Q: The target is homoprotocatechuate catabolism bifunctional isomerase/decarboxylase from Actinomycetes, possibly a single domain of it: MRLARIATPTGPRPVVQDGDVWAVVVDHHSPGLERTGETHPVDGARLLAPCEPRVVLGMAHNSGPADRLVPPQAFTKSARTVVGPGEPVRLDPAAGKVVVEGELAIVIARTARHLTPEQVPGVILGWTVGNDVTAYEQSALDDKFTQSKNGDGFTPLGPWIETDLAVAGVADLAIDVQVDGATQAEASTSGLAWDVVEQLVYLTSHLTLGPGDVVLTGSPGTSAHVVPGQTSAITIEGIGTLTNPIV

The starting minibinder is: NVFEEAEKLTDEQKKIILEIIKEAAKDDDVKKEFEEIGIDPDDKDLDEMMEKFKDHKKEFRKNSEDDDSKFFKMDRLNDILLRLIKLAKALQ

Co-folded model of the target and the binder:
């Protein structure tokens, strides 16, 4: 299933795709995805970020096999930086070199703390495309990743949440990062040093994740430099394409 | 800077880091990643290994300035080495 949020004249709506329509649901976490009876055409709908996380975490040191030499590390993306499909990533002139990072994003289904490996599949709502935008030159002086990771629009998410991939089904998904229609990086989720299970066990050993929270799983060589006036497009196999203008 | 931090290591700390790198490089994919950035995981001397890495990093900048993928990999593995050095210092 594809879970999304769409803009309507009377406000945002949580929806599920049903053929050629977005069917409005009570909420993405409601049992059985209870429908309200309201529908909108899929064609021409304006997609929003597919969730409204209270917490967004990114995995550091999860880009290739040598990363297992050190413990995993997480950093915070502010929920305020989340933007949806077509919404701008805003670069300050003083930011220096900025990169986009194409990442598989985990969307959390329910409250999770101290997970065992066997419990991990049961706390995942689904998967979306994430863009871990980074002011890369600032990161040289930013040990905490606050300034470098949290500029305006620095957390694009979308286009929807794909629910029909099992944890094993996301182990080897192609990731393509394009800037202005030209591929800049191609890789696979198989390049992540720490798998989804390991990441959620690690994170929930330190903190609680809740419904709608997001984990950006790492960029397995899926980075590209961007400047104002360009457009990024990140495609993950089996999920979709997330497109954002850079301003 | 990773080179300055490496110079501050004791001989015991240097030996620990070499053994960690050598053990990890038994995985062929890890070995390939190190070799791509000019690190020979079979070097017996951390100072020599770091000097080769420093020289390779200079040559990479001259020859691959516009290759974003290789630049990001070099920078990532430089950070991994810096964190290994910090861990070795904390354990001593």
């Amino acid at each position: 299933m594809r879970l999304a949020r769409i803009a309507t004249p009377t406000g945002p709506r949580p929806v599920v795709q049903d053929g050629d329509v977005w069917a409005v649901v009570v909420d993405h976490h409601s049992p059985g995805l209870e429908r309200t009876g309201e529908t909108h055409p899929v064609d021409g709908a304006r997609l929003l970020a597919p969730c409204e996380p209270r917490v967004v975490l990114g995995m550091a040191h999860n880009s290739g096999p040598a990363d297992r030499l050190v413990p995993p590390q997480a950093f915070t993306k502010s929920a305020r930086t989340v933007v949806g499909p077509g919404e701008p990533v805003r670069l300050d002139p003083a930011a220096g070199k900025v990169v986009v990072e194409g990442e598989l994003a985990i969307v959390i289904a329910r409250t999770a703390r101290h997970l065992t490996p066997e419990q991990v599949p049961g706390v995942i709502l689904g998967w979306t495309v994430g863009n871990d935008v980074t002011a890369y030159e600032q990161s040289a002086l930013d040990d905490k990743f606050t300034q470098s990771k949290n500029g305006d629009g620095f957390t694009p998410l979308g286009p929807w949440i794909e629910t029909d991939l099992a944890v094993a089904g996301v182990a080897d998904l192609a990731i393509d990062v394009q800037v202005d229609g030209a591929t800049q990086a191609e890789a696979s989720t198989s390049g992540l040093a720490w798998d989804v299970v390991e990441q959620l066990v690690y994170l929930t050993s330190h903190l609680t994740l809740g419904p709608g929270d997001v984990v950006l799983t790492g960029s397995p060589g899926t980075s590209a430099h961007v400047v104002p006036g360009q457009t990024s497009a990140i495609t993950i196999e089996g999920i979709g394409t997330l497109t954002n203008p850079i301003v | 800077n990773v080179f300055e931090e490496a110079e501050k290591l004791t001989d015991e700390q240097k030996k620990i880091i070499l053994e960690i790198i050598k053990e990890a490089a038994k995985d062929d994919d890890v070995k390939k990643e190190f070799e791509e950035i000019g690190i020979d995981p079979d070097d017996k001397d951390l100072d020599e290994m770091m000097e080769k890495f420093k020289d390779h990093k200079k040559e990479f900048r001259k020859n691959s300035e516009d290759d974003d993928s290789k630049f990001f990999k070099m920078d990532r593995l430089n950070d991994i080495l810096l964190r290994l050095i910090k861990l070795a210092k904390a354990l001593q």

A: Every structure and outcome here is a prediction, and no binding measurements are involved.

Q: The first candidate changes binder aspartate 68 to leucine. This helix 5 residue only grazes target His225. Is the binder better or worse?

A: Better, by prediction, and it becomes the reference. Leu68 settles against the target's Val99, Tyr136, Ser223, Ala224 and His225. A hydrophobic side chain probably fills this patch without the cost of stripping water from a carboxylate.

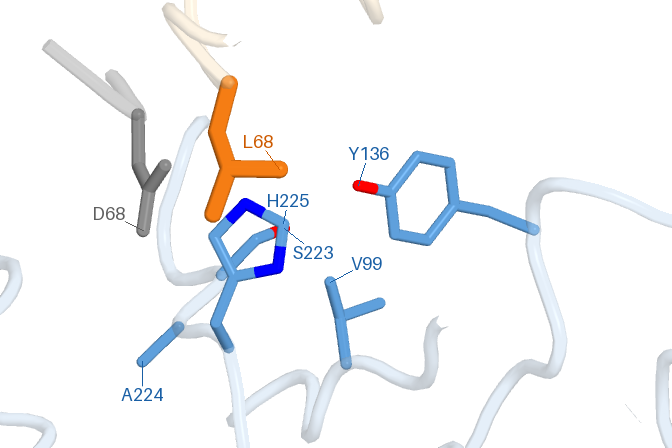
Binder aspartate 68 (gray) to leucine (orange), with target Val99, Tyr136, Ser223, Ala224 and His225 (blue). In every panel, a dashed line is a polar contact in that particular model; a bond that most other predictions lack is treated as absent in the text.

Q: Binder alanine 24, in helix 2, rests on target Leu69. Does changing it to leucine improve on the reference?

A: No, predicted binding declines sharply, and the binder has no reliable placement. There may be room for only a small side chain here.

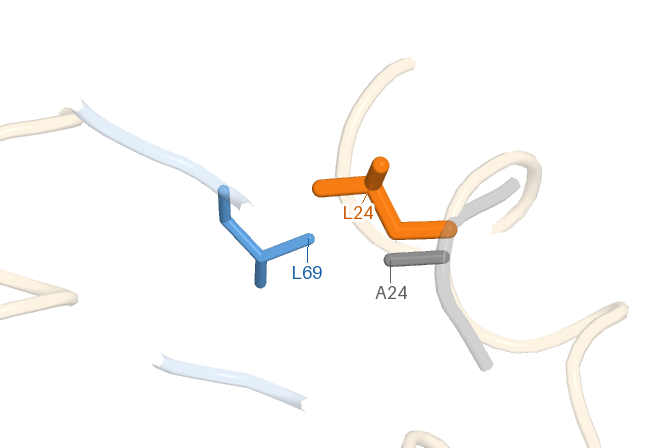
Binder alanine 24 to leucine, with target Leu69.

Q: Binder arginine 83, in helix 5, touches target Val70 and hydrogen-bonds to Gln73 and the Pro71 backbone. Gain, loss or no change from arginine 83 to histidine?

A: Essentially no predicted change, so the reference stays. His83 keeps only the Val70 contact, suggesting that those hydrogen bonds add little.

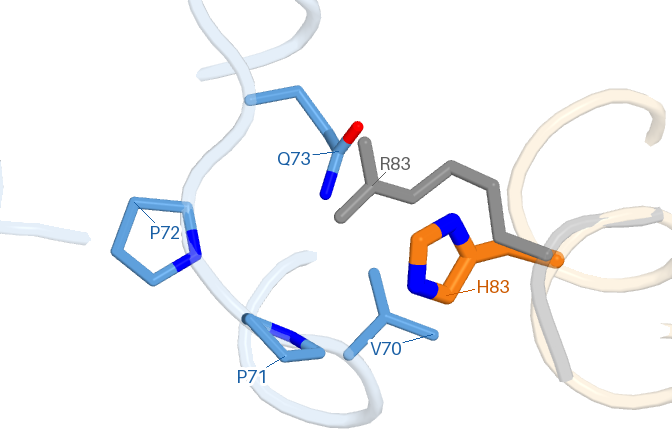
Binder arginine 83 to histidine, with target Val70, Pro71, Pro72 and Gln73.

Q: Take binder leucine 68 to valine, arginine 83 to glutamine and leucine 84 to isoleucine together. Leu68 fills the patch by target Val99, while Arg83 and Leu84 both touch target Val70. Better or worse?

A: Worse, as modelled. Val68 reaches only His225, Gln83 keeps only Val70, and Ile84 shifts to Leu69. Valine may be too short for the patch, though any of the replacements could contribute.

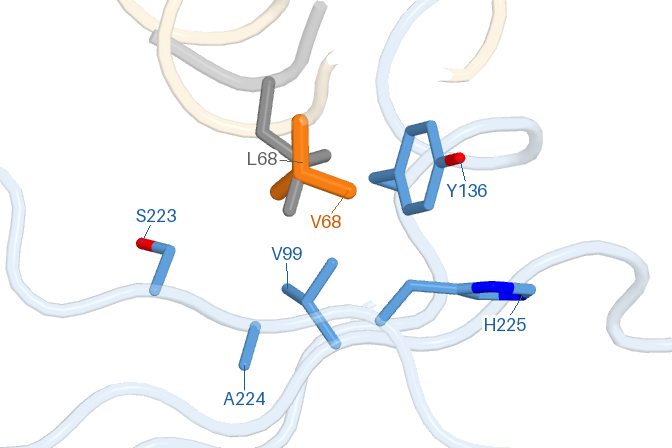
Binder leucine 68 to valine, with target Val99, Tyr136, Ser223, Ala224 and His225.

Q: Next come binder valine 30 to leucine, leucine 68 to glutamine and phenylalanine 72 to leucine. Val30, in helix 3, meets target Pro65 and Ala66, while Leu68 and Phe72 share target Val99, Tyr136 and Ser223. Does binding improve?

A: No, it is predicted to fall steeply, with no dependable docking. Crowding at 30 or poorer nonpolar packing at 68 and 72 could be responsible.

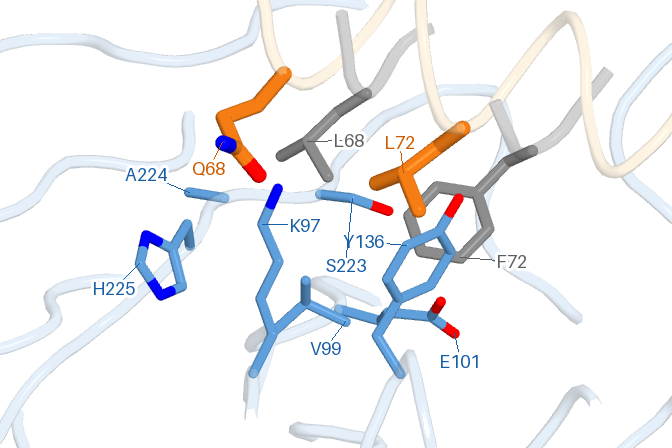
Binder leucine 68 to glutamine and phenylalanine 72 to leucine, with target Val99, Tyr136, Ser223 and His225.

Q: Binder leucine 77, in helix 5, brushes target Ala66. Gain, loss or no change from leucine 77 to isoleucine?

A: No real change is predicted, and the reference stands. Ile77 also just brushes Ala66, so the target probably senses little difference between these isomers.

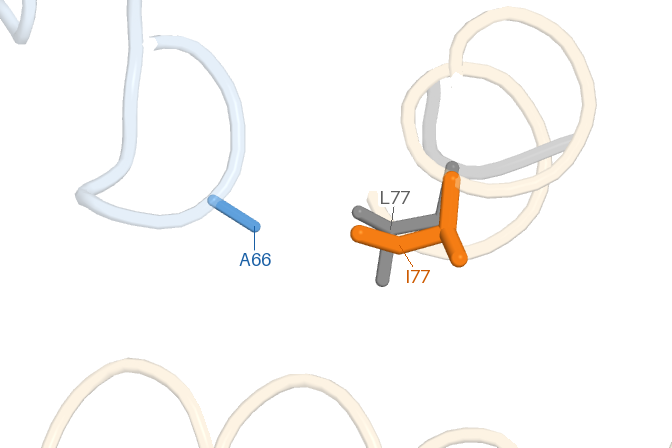
Binder leucine 77 to isoleucine, with target Ala66.

Q: Consider binder isoleucine 20 to leucine, glutamate 33 to isoleucine and phenylalanine 71 to leucine. Ile20 skims target Leu69, Glu33 lies on target Gly64 and Pro65 and hydrogen-bonds to the Ala66 backbone, and Phe71 meets target Tyr136. Better or worse?

A: Far worse in the prediction, with no trustworthy binding position. Isoleucine cannot make glutamate's hydrogen bond, and leucine has no ring to offer Tyr136, but their effects cannot be separated.

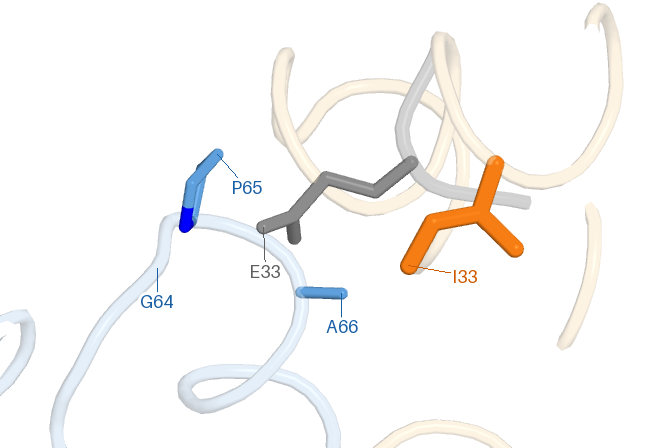
Binder glutamate 33 to isoleucine, overlaid on the reference pose, with target Gly64, Pro65 and Ala66.

Q: Binder arginine 76, in helix 5, touches target His61, hydrogen-bonds to Ser63 and forms a salt bridge with Asp67. Does arginine 76 to glutamate improve on the reference?

A: No, predicted binding declines. Glu76 keeps the His61 and Ser63 contacts but puts a negative charge beside Asp67, likely turning attraction into repulsion.

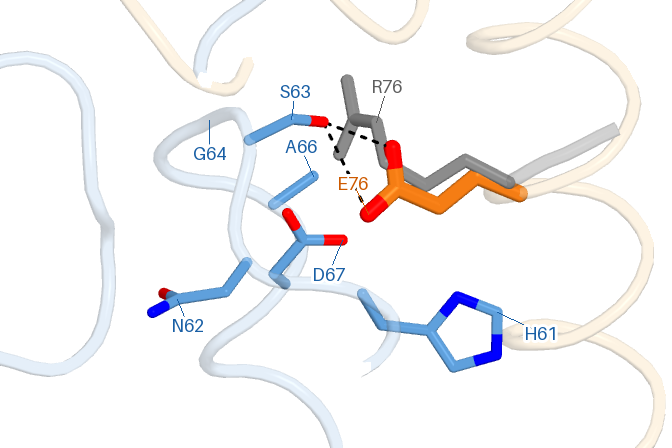
Binder arginine 76 to glutamate, with target His61, Ser63 and Asp67.

Q: Now binder aspartate 29 to glutamate, glutamate 33 to phenylalanine and phenylalanine 72 to proline. Asp29 grazes target Pro65, Glu33 bonds to the target's Ala66 backbone, and Phe72 covers target Val99, Tyr136 and Ser223. Gain, loss or no change?

A: A large predicted loss, leaving the binder's placement uncertain. Phenylalanine cannot supply the hydrogen bond, and proline removes a ring and may distort helix 5. No replacement can be singled out.

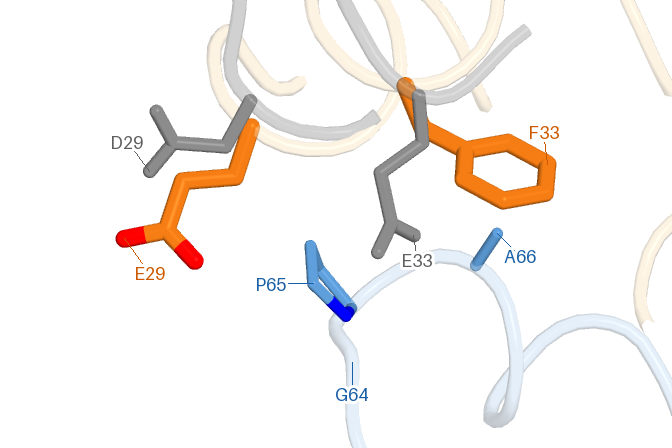
Binder glutamate 33 to phenylalanine and aspartate 29 to glutamate, overlaid on the reference pose, with target Gly64, Pro65 and Ala66.

Q: Binder Arg83 still touches target Val70 and bonds to Pro71 and Gln73. Does arginine 83 to tyrosine make a better or worse binder?

A: A better one, by prediction, and it is carried forward. Tyr83 gives up the hydrogen bonds and lies against both Val70 and Pro71. Its broad ring probably covers this nonpolar surface better than arginine or the smaller histidine.

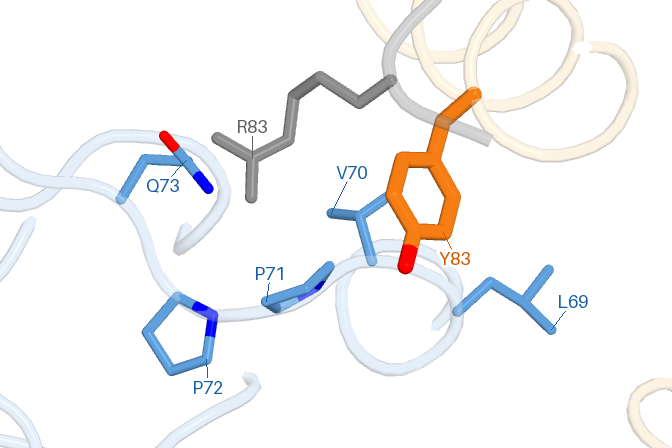
Binder arginine 83 to tyrosine, with target Val70, Pro71 and Gln73.

Q: What about binder aspartate 29 to asparagine with lysine 86 to glutamine? Asp29 now rests on target Pro65, and Lys86, in helix 5, has no lasting target contact. Does binding improve?

A: Yes, predicted binding improves, and both join the reference. Asn29 stays on Pro65, Gln86 remains clear of the target, and binder Leu68 loses touch with target Tyr136. These contacts do not explain the gain.

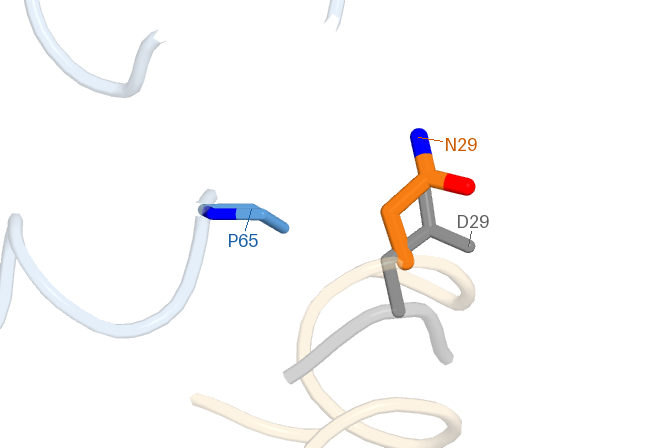
Binder aspartate 29 to asparagine, with target Pro65.

Q: Binder Phe72 covers target Val99, Tyr136 and Ser223, and Tyr83 covers target Val70 and Pro71. Gain, loss or no change from phenylalanine 72 to leucine with tyrosine 83 to asparagine?

A: A predicted loss. Leu72 only skims Ser223, and Asn83 keeps Val70 but loses Pro71. Reduced packing at either site could account for it, and a new hydrogen bond from binder Asp79 to target His61 does not compensate.

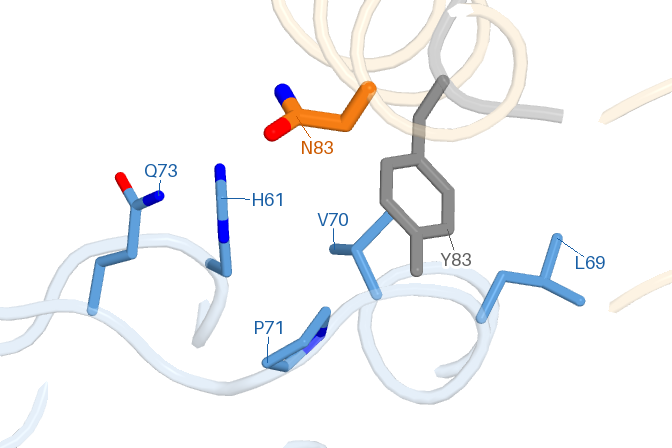
Binder tyrosine 83 to asparagine, with target His61, Val70 and Pro71.

Q: Another candidate has binder isoleucine 20 to valine and glutamate 33 to aspartate. Ile20 skims target Leu69, while Glu33 spans target Gly64 to Ala66 and bonds to the Ala66 backbone. Better or worse?

A: Much worse, as computed. Val20 still skims Leu69, and Asp33 keeps the hydrogen bond but loses Gly64. So small a shift hardly explains the drop, though shorter side chains might also loosen the binder's own packing.

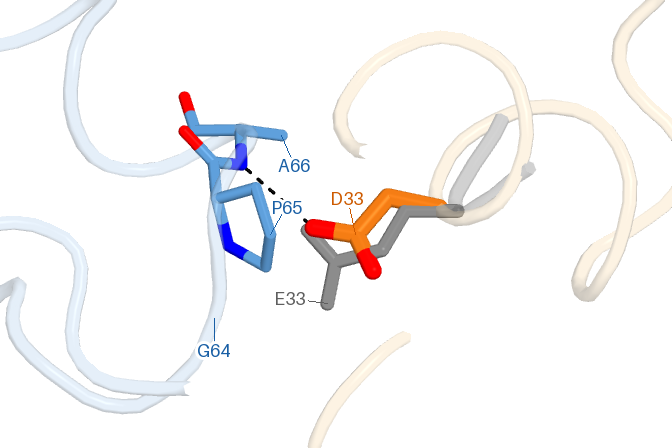
Binder glutamate 33 to aspartate, with target Gly64, Pro65 and Ala66.

Q: Take binder aspartate 45 to asparagine in a loop, arginine 61 to glutamate in helix 4 and lysine 70 to leucine in helix 5. None has a steady target contact. Does binding improve over the reference?

A: Yes, it is predicted to improve, and all are kept. The new residues make no steady target contact either, so any effect is presumably indirect, perhaps through the binder's fold or charge distribution.

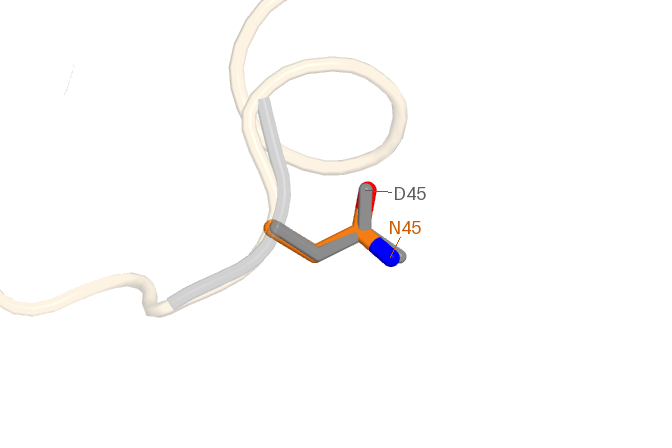
Binder aspartate 45 to asparagine, with no target residue near enough to draw.

Q: Binder phenylalanine 34, in helix 3, leans on target Leu69. Gain, loss or no change from phenylalanine 34 to leucine?

A: A loss is predicted. Leu34 misses Leu69 and only grazes Ala66, while binder Glu33 slips off target Pro65. The ring's reach seems to matter beyond its hydrophobicity.

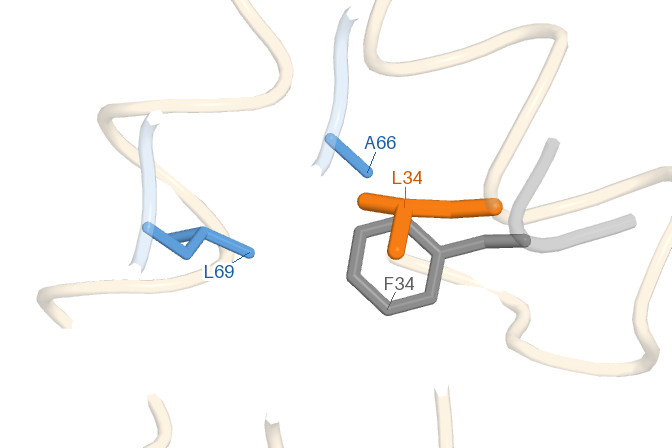
Binder phenylalanine 34 to leucine, with target Ala66 and Leu69.

Q: Consider binder asparagine 29 to tyrosine, leucine 68 to glutamate and tyrosine 83 to isoleucine. On the target, Asn29 touches Pro65, Leu68 touches Val99 and Ser223 through His225, and Tyr83 touches Val70 and Pro71. Better or worse?

A: Far worse, by prediction. Tyr29 stays on Pro65, Glu68 merely brushes Gln184, Ala224 and His225, and Ile83 trades Pro71 for His61. A carboxylate at 68 probably suits the patch poorly, as it did at the start, though the other replacements may share the blame.

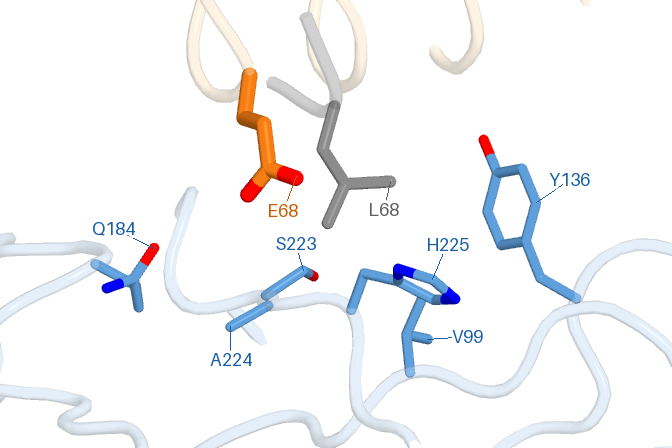
Binder leucine 68 to glutamate, with target Val99, Gln184, Ser223, Ala224 and His225.

Q: Which design is best overall?

A: The last reference, predicted to bind far better than the start and with a confidently modelled interface. It carries Asn29, Asn45, Glu61, Leu68, Leu70, Tyr83 and Gln86: NVFEEAEKLTDEQKKIILEIIKEAAKDDNVKKEFEEIGIDPDDKNLDEMMEKFKDHKKEFEKNSEDDLSLFFKMDRLNDILLYLIQLAKALQ

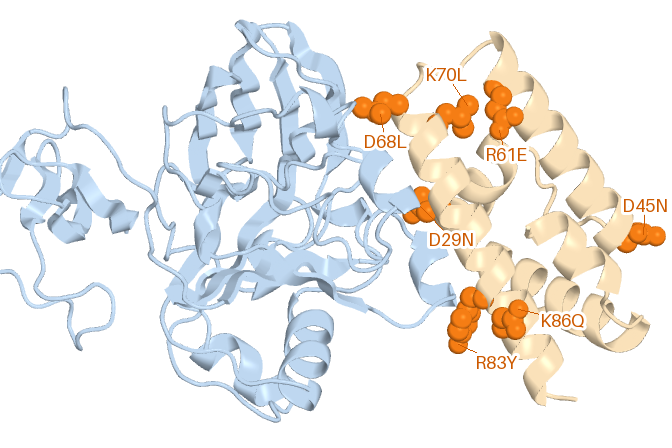
The final complex, with the target pale blue, the binder pale orange and the changed side chains as orange spheres.

Q: What does this target want from a binder?

A: The predictions favor nonpolar cover over two regions. Around target Val99, Tyr136 and Ser223 through His225, they favor binder Leu68, backed by Phe71 and Phe72. Along target Gly64 through Pro71, they favor a small Ala24, an aromatic Phe34 and a broad Tyr83, with Val30 and Ile80 adding packing. Positive Arg76 pairs with target Asp67, and Glu33 bonds to the target's Ala66 backbone.

They disfavor bulk at binder position 24, a negative charge at 76 and trading the ring at 34 for leucine. Less certainly, because these replacements come in groups, they disfavor shortening Leu68 or making it polar, replacing Glu33, and removing the rings at 71, 72 or 83.